The target is the antirestriction protein ArdA from Phascolarctobacterium, or possibly one domain of it. The binding site is largely helical, with some strands and loops, and mixes hydrophobic side chains with acidic ones.

Target sequence: MFKVFITNLGKYVEGKLIGKWLDLPCNNINEALKSIDVKPNSKYEEAFITDYENDWNYNVGEYENIYSLNELSKKLEKIQKEGSKEWLLAYCSALGENLQDAIENQEYQNSCFYQNEKTIDVTRELFNEWLNTIKDKELKKVIKWHFDYEEYAEEQLMDRYYDTEYGCIYI

The starting design is a 70-residue minibinder that meets the site with two helices: MKSKKEIELIISILEIAADQVISKYEQKISMGDSEYSERIIKKGKTVKKQIKKYFEEELEIIEEEEEEEE

The two are predicted to dock like this:
């Protein structure tokens, strides 16, 4: 979901609020701009964004180029259709990386994401899966008693293993 | 099928777990503890090598698939 309130800049300066909500991606930006009296080579040539709403944690600039923003929204729609929305958002949250940079470099796809899980629970699950491959009963018992999942999750991987509101991610 | 990154994570968990056990029992030897501790250390080192080798085979398969996509 990605919405912007486009506003006629010139009319706003004149004390009039002429604008509308626009859902992105939009097939015809020029028609949307015309609907608020924004036209090239006219008295009102410019629009700006006075409000926005999205579920991508993206901060929209007041003077952001609407055509560029529309192209970004098409990329976001593709990522959502692929089922990768929460993966991308977790990556950006974990590293503090700009959303557009993360989309362009696609490095989030080189991480391991566990949606709606915490580091400690994923660590326990993977550890138990591995433990079942050990045939030596004595060693298996000793490892099981001494491995500290909390210490592992907090200390051994803290720079590469992150809990986010979307799940945990190993980068 | 596990991803390359997930296999790397599993290997890291295995190595840390084995190392924690080895370190704990090495400390018991330095405090005068016995043959049992030496046996556990030897087993831990052996298992660490065997399991790492097992997962390295899976990594090689994934790397071959990535090269074929180039």
């Amino acid at each position: 979901m990605f919405k912007v309130f486009i506003t006629n800049l010139g009319k706003y300066v004149e004390g009039k609020l002429i604008g509308k909500w626009l859902d992105l991606p939009c097939n015809n930006i020029n028609e949307a701009l015309k609907s608020i009296d924004v036209k090239p080579n006219s008295k009102y040539e410019e629009a700006f964004i006075t409000d926005y709403e999205n579920d991508w944690n993206y901060n929209v600039g007041e003077y952001e180029n609407i055509y560029s923003l529309n192209e970004l929204s098409k990329k976001l729609e593709k990522i959502q259709k692929e089922g990768s929305k929460e993966w991308l958002l977790a990556y950006c949250s974990a590293l503090g990386e700009n959303l557009q940079d993360a989309i362009e470099n696609q490095e989030y796809q080189n991480s391991c994401f566990y949606q709606n899980e915490k580091t400690i629970d994923v660590t326990r699950e993977l550890f138990n899966e591995w433990l079942n491959t050990i045939k030596d009963k004595e060693l298996k018992k000793v490892i099981k008693w001494h491995f500290d999942y909390e210490e592992y999750a907090e200390e051994q991987l803290m720079d590469r293993y992150y809990d986010t509101e979307y799940g945990c991610i190993y980068i | 099928m596990k991803s390359k990154k997930e296999i790397e994570l599993i290997i890291s968990i295995l190595e840390i777990a084995a190392d924690q056990v080895i370190s704990k029992y090495e400390q018991k030897i330095s405090m005068g503890d016995s043959e049992y501790s030496e046996r556990i250390i030897k087993k831990g080192k052996t298992v660490k090598k065997q399991i790492k080798k097992y997962f390295e085979e899976e990594l090689e398969i994934i790397e071959e698939e990535e090269e074929e996509e180039e």

All structures and changes in binding here come from a model's predictions, not from experiments. Each design is compared with the baseline, the best design so far. Substitutions are always in the binder.

What does E6R+Y25R do? In the binder's first helix, E6 lies against the target's C112 and hydrogen-bonds to Y114, while Y25 rests on the target's V142. Predicted affinity decreases sharply. The model cannot place this binder with confidence, so its contacts are unknown. Reversing a charge and replacing an aromatic ring could each be costly.

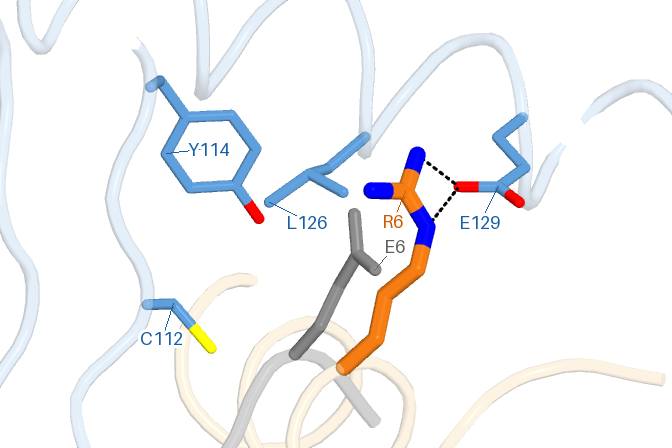
E6R, with the old side chain in gray, the new one in orange, and target residues C112, Y114, L126 and E129 in blue. Throughout, dashed lines are the polar contacts of just the one model drawn; the text follows the consensus of the predictions, so the two can differ.

How does E6Q+V21N fare? It removes the charge from E6 and also changes V21, which sits against the target's V142 and I143 in the first helix. This design is far less likely to bind, by the model, and has no reliable docked position. A polar amide probably suits that hydrophobic patch poorly, though the change at position 6 may contribute.

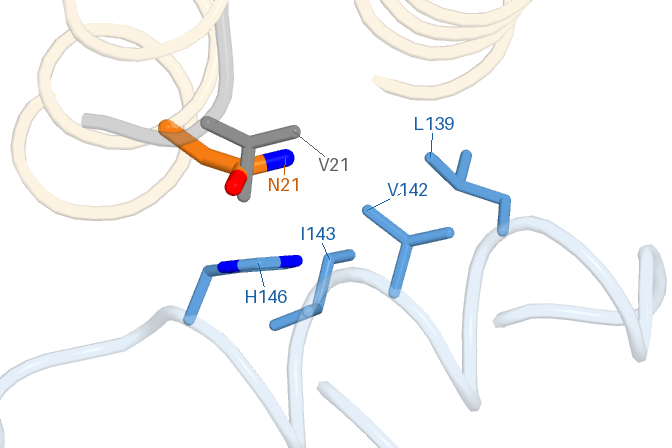
V21N near the target's L139, V142, I143 and H146.

What happens with K5W? Early in the first helix, K5 touches the target's S111, C112, Y170 and I171, and lies near the like charge of R160. The design is predicted to bind worse. Its placement is uncertain, but tryptophan's bulk may outweigh any benefit of removing the charge.

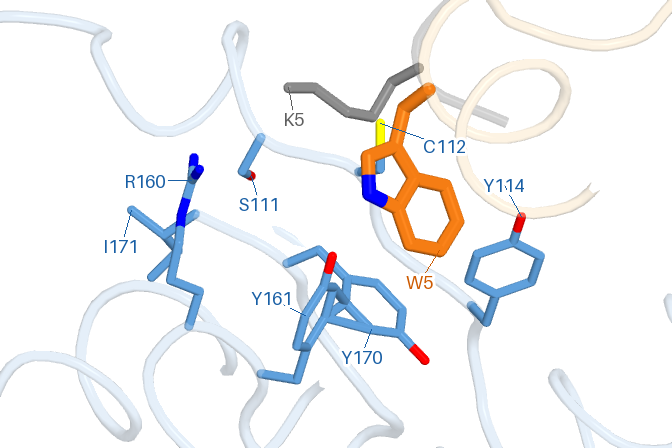
K5W beside the target's S111, C112, R160, Y170 and I171.

And K24L? The binder's K24, farther along that helix, leans on the target's H146. The substitution is predicted to impair binding, and no dependable arrangement emerges. Leucine is shorter, branched and uncharged, so it may be a poorer partner for the histidine than the long, flexible lysine.

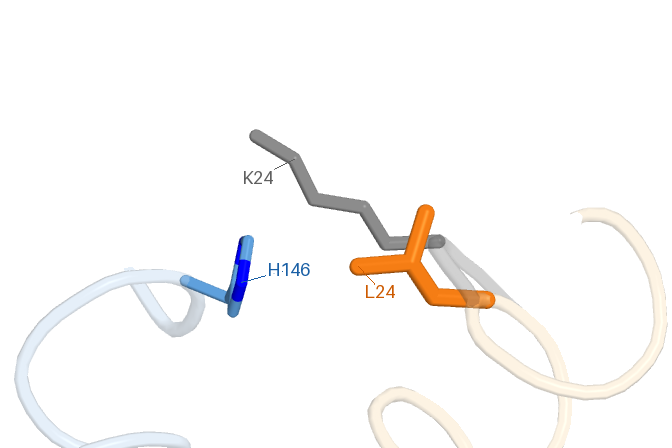
K24L next to the target's H146.

What is the effect of S12G? The hydroxyl of S12, in the first helix, forms a hydrogen bond with the target's Y152. The modelled interface deteriorates, leaving the binder's position in doubt. Glycine has no side chain to make that bond and also tends to loosen helices.

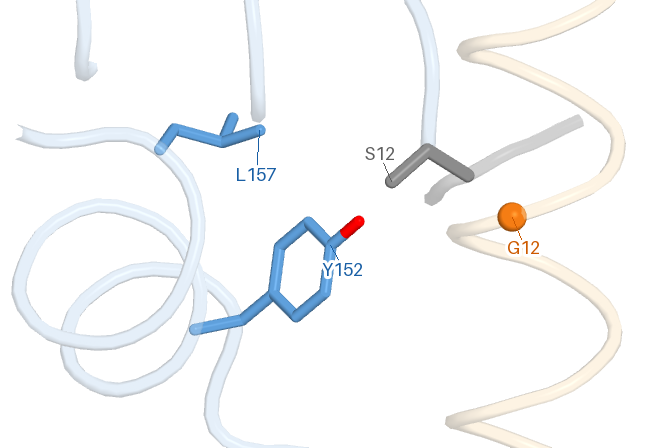
S12G with the target's Y152 and L157.

Where does E6K+Y36F lead? Along with E6, the partner of the target's Y114, it changes Y36, which lies against the target's E138 from the second helix. Predicted affinity decreases. With no trustworthy model of the complex, the charge reversal cannot be separated from the loss of the tyrosine hydroxyl.

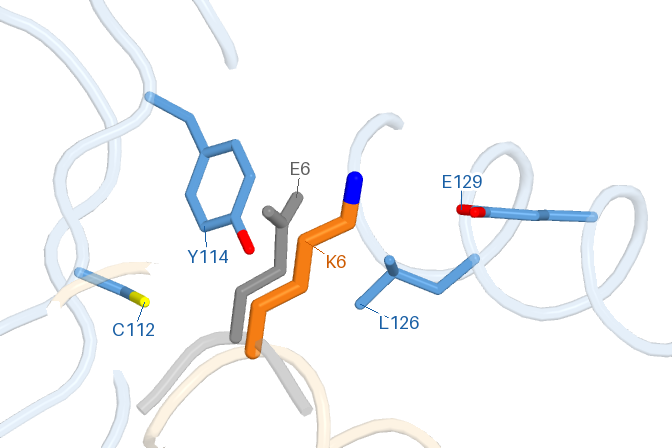
E6K among the target's C112, Y114, L126 and E129.

What does I16H change? Midway along the first helix, I16 contacts the target's Y152 and Q156. This design is more likely to bind, by the model, and becomes the baseline. H16 sits against the target's F147 and Y152. Elsewhere, the binder's Q20 gains a hydrogen bond to E151, and its L9 reaches Y114. A flat, polar ring plausibly suits a spot where aromatic and acidic residues meet.

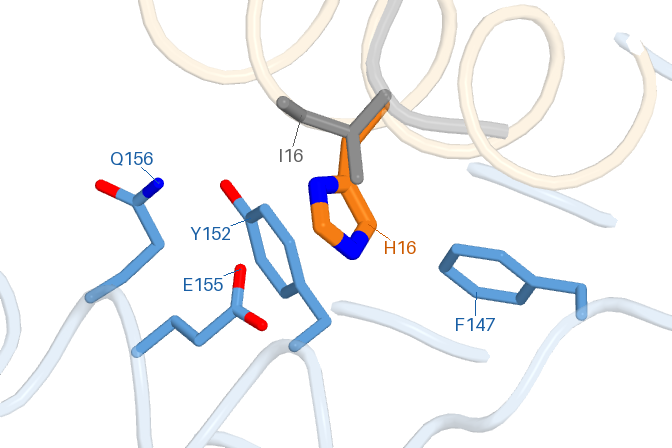
I16H with the target's F147, Y152, E155 and Q156.

How does K5P fare? It replaces the lysine that spans the target's S111, C112, Y170 and I171, close to R160. The substitution is predicted to improve binding and is carried forward with H16. P5 retains only S111 and C112, and the binder's I13 loses touch with F147, so added contact does not explain the gain. Proline may help by removing charge repulsion without adding bulk, and it is often tolerated at the start of a helix.

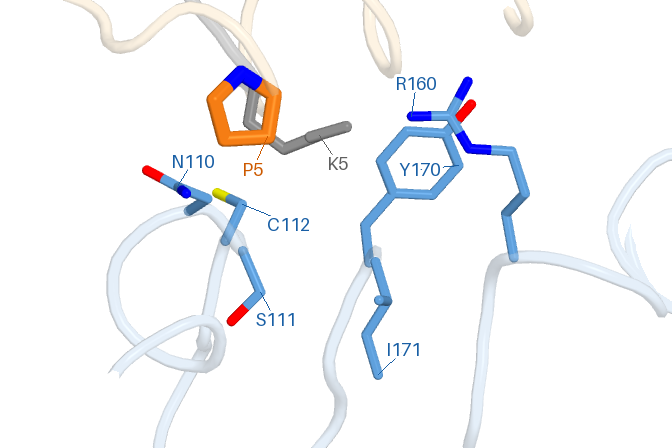
K5P near the target's S111, C112, R160, Y170 and I171.

What follows from Q20L? In this baseline, Q20 of the first helix rests on the target's F147 and hydrogen-bonds to E151 and the backbone of D148. Predicted affinity falls steeply. Leucine keeps the F147 contact but cannot form those bonds, and the binder's I13 parts from F127. The amide's polar interactions seem to matter more than extra hydrophobicity.

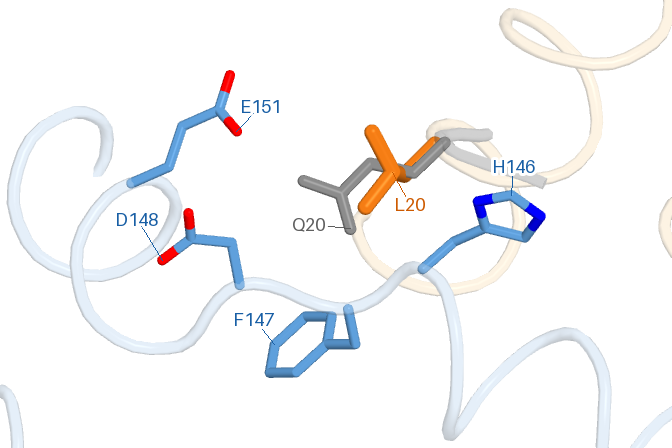
Q20L beside the target's H146, F147, D148 and E151.

What about K24Q, another change to the lysine that meets the target's H146? The design is predicted to bind worse. Q24 still touches H146, and the binder's I13 even regains F147, so the contacts offer no explanation. Glutamine and leucine both lack lysine's reach and positive charge, which may be useful against this acidic target.

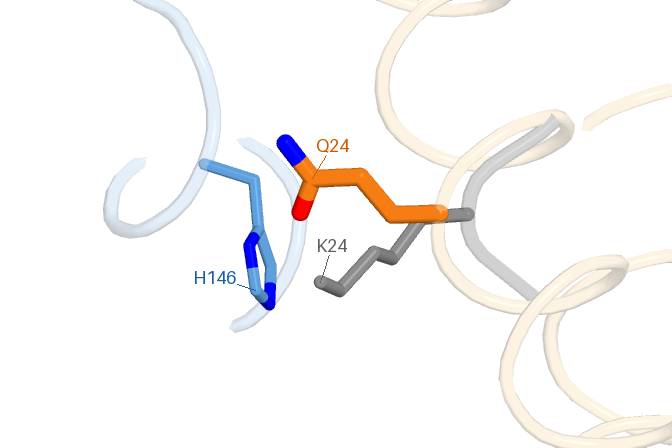
K24Q alongside the target's H146.

What comes of P5L+R39W? P5 touches the target's S111 and C112, while R39, in the second helix, forms a salt bridge with the target's E138. The modelled interface deteriorates. L5 extends to Y170 and I171, but W39 merely lies against E138. That glutamate gains a hydrogen bond from the binder's Y36 while losing its contact with I40 and its salt bridge with K43, which also draws back from D136. Weaker charge pairing is a plausible cause, though leucine may share responsibility.

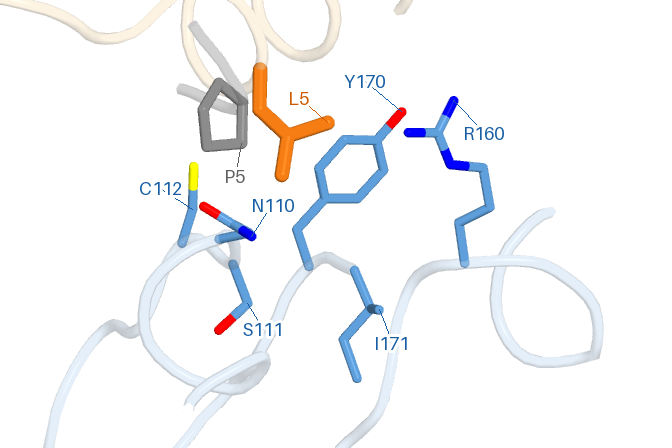
P5L with the target's S111, C112, R160, Y170 and I171.

How does A17G+Q20M compare? In the first helix, A17 nestles against the target's F127 and F147, and Q20 hydrogen-bonds to D148 and E151. This design is less likely to bind, by the model. G17 only grazes F147, while M20 contacts F147 and D148 without the hydrogen bonds. Either the missing methyl group or the missing amide could account for the decline.

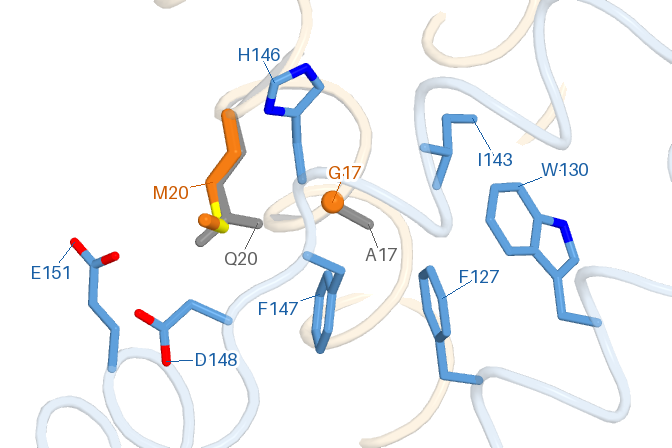
A17G+Q20M near the target's F127, W130, F147, D148 and E151.

What is the result of Q20R+K43S? Besides that same glutamine, it changes K43 in the second helix, which touches the target's L139 and forms salt bridges with D136 and E138. The pair is predicted to impair binding severely. R20 makes a salt bridge with E151 but gives up F147 and D148, and S43 retains only L139. The target's E138 gains a hydrogen bond from the binder's Y36 and loses I40. The new charge pair apparently cannot make up for the losses on both helices.

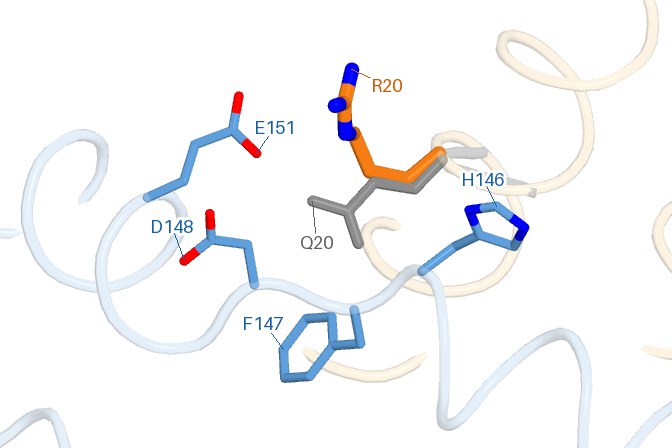
Q20R beside the target's H146, F147, D148 and E151.

What does L9A do? In the first helix, L9 fits among the target's L126, Y161 and Y170. The design is predicted to bind far worse, and the model finds no convincing placement for it. Alanine is probably too small to fill this hydrophobic pocket, which suggests that leucine anchors this end of the helix.

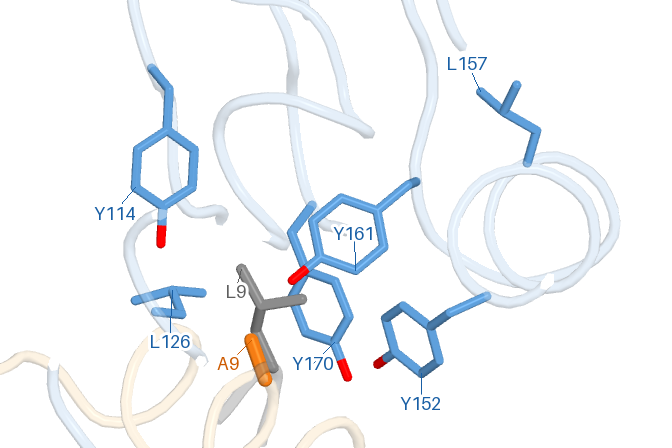
L9A among the target's Y114, L126, Y161 and Y170.

Where does S12N+T46E lead? S12 hydrogen-bonds to the target's Y152, whereas T46, in the second helix, has no lasting contact with the target. Predicted affinity decreases. N12 keeps the bond and also presses against Y152, E46 stays clear of the target, and the binder's I13 regains F147. These contacts do not explain the result. Asparagine's weak helix preference or the added negative charge could be involved.

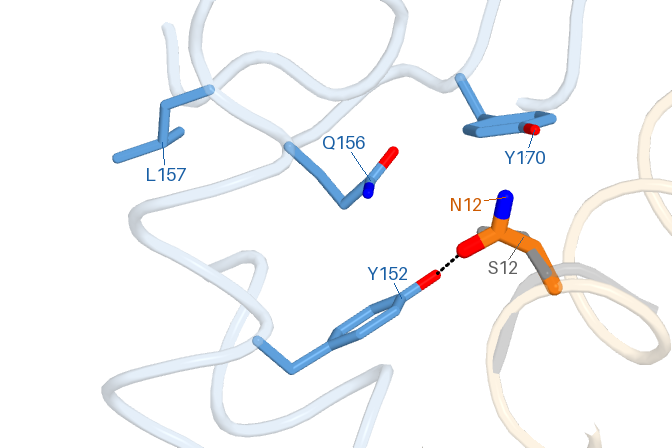
S12N with the target's Y152, Q156, L157 and Y170.

What happens with E6K alone? The glutamate still meets the target's C112 and hydrogen-bonds to Y114. The modelled interface deteriorates greatly. K6 only brushes Y114 and L126. The binder's P5 shifts from S111 to Y170, its L9 loses Y170, and a salt bridge between its E8 and the target's R160 breaks. Lysine cannot accept a hydrogen bond as glutamate does, and the change appears to unsettle this whole end of the helix.

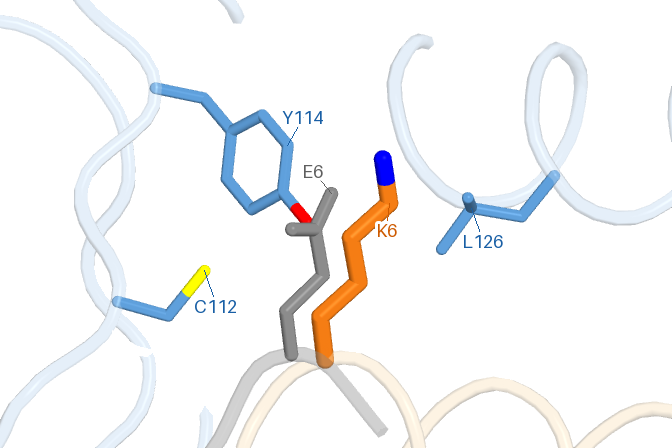
E6K near the target's C112, Y114 and L126.

How does G44I+I51S fare? Both positions lie in the second helix, where G44 scarcely reaches the target's L139 and I51 rests on the target's W130. Predicted affinity increases greatly, and both substitutions join the baseline. I44 contacts the target's I143, while S51 stays against W130 and hydrogen-bonds to it. The binder also gains a salt bridge from K2 to E129 and hydrogen bonds from H16 to E155 and Y36 to E138, although its I40 leaves E138 and its V47 leaves W130. Isoleucine may fill a gap and steady the helix, while serine may satisfy the indole NH. Neither is tested alone, so the credit belongs to the pair.

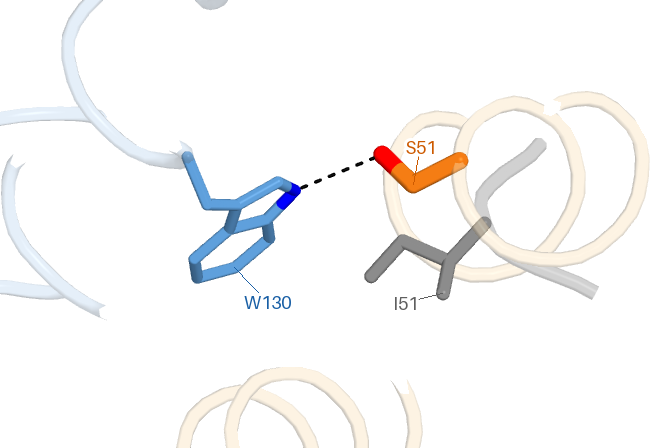
I51S next to the target's W130.

What is the effect of E6D? It keeps the charge but shortens the side chain that meets the target's C112 and Y114. This design is less likely to bind, by the model. D6 retains the Y114 hydrogen bond but trades C112 for L126. The binder's K2 and I10 settle against E129 and its L9 moves from Y170 to L157, while the P5 contact with S111 and the E8 salt bridge with R160 disappear. Glutamate's length probably helps position the helix, so charge alone seems insufficient.

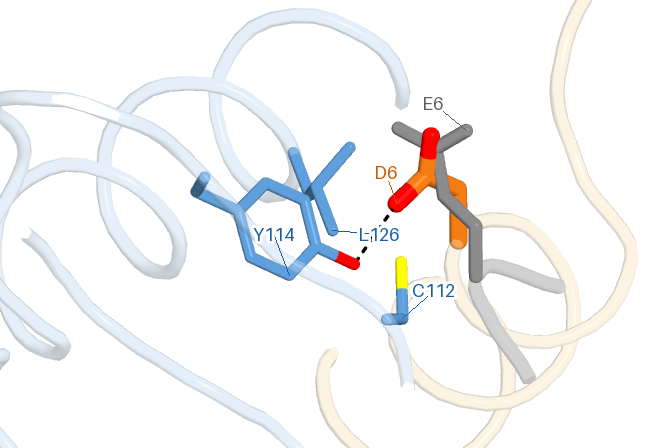
E6D with the target's C112, Y114 and L126.

The best design overall carries K5P+I16H+G44I+I51S. It is predicted to bind far better than the starting design, and its interface is modelled with confidence.

Final sequence: MKSKPEIELIISILEHAADQVISKYEQKISMGDSEYSERIIKKIKTVKKQSKKYFEEELEIIEEEEEEEE

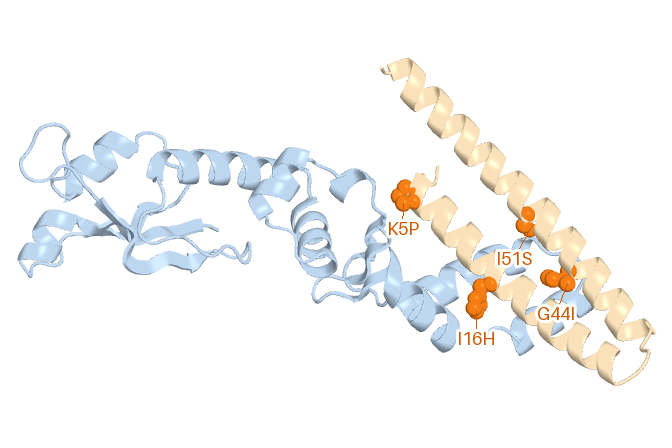
The final complex, with the target in pale blue, the binder in pale orange, and side chains that differ from the start as orange spheres.

For this target, the predictions favor a hydrophobic core bordered by well-placed polar groups. On the binder's first helix, L9, I10, I13, L14, A17 and V21 cover the target's nonpolar surface, including L126, F127, W130, V142 and I143. The clearest evidence is for a large hydrophobic side chain at position 9. Around this core, the model prefers compact proline at 5, glutamate at 6 for the target's Y114, serine at 12 for Y152, histidine at 16 against F147 and Y152, glutamine at 20 for D148 and E151, and lysine at 24 beside H146.

On the second helix, the predictions favor isoleucine at 44, facing the target's I143, together with serine at 51, facing W130. They also support keeping the binder's R39 and K43 opposite the acidic D136 and E138 loop and helix junction, although those positions change only in combination with others. The changes they argue against are shortening or reversing the charge of E6, putting a bulky ring at 5, shrinking L9, removing the hydroxyl at 12, and trading Q20's hydrogen bonds for hydrophobic bulk.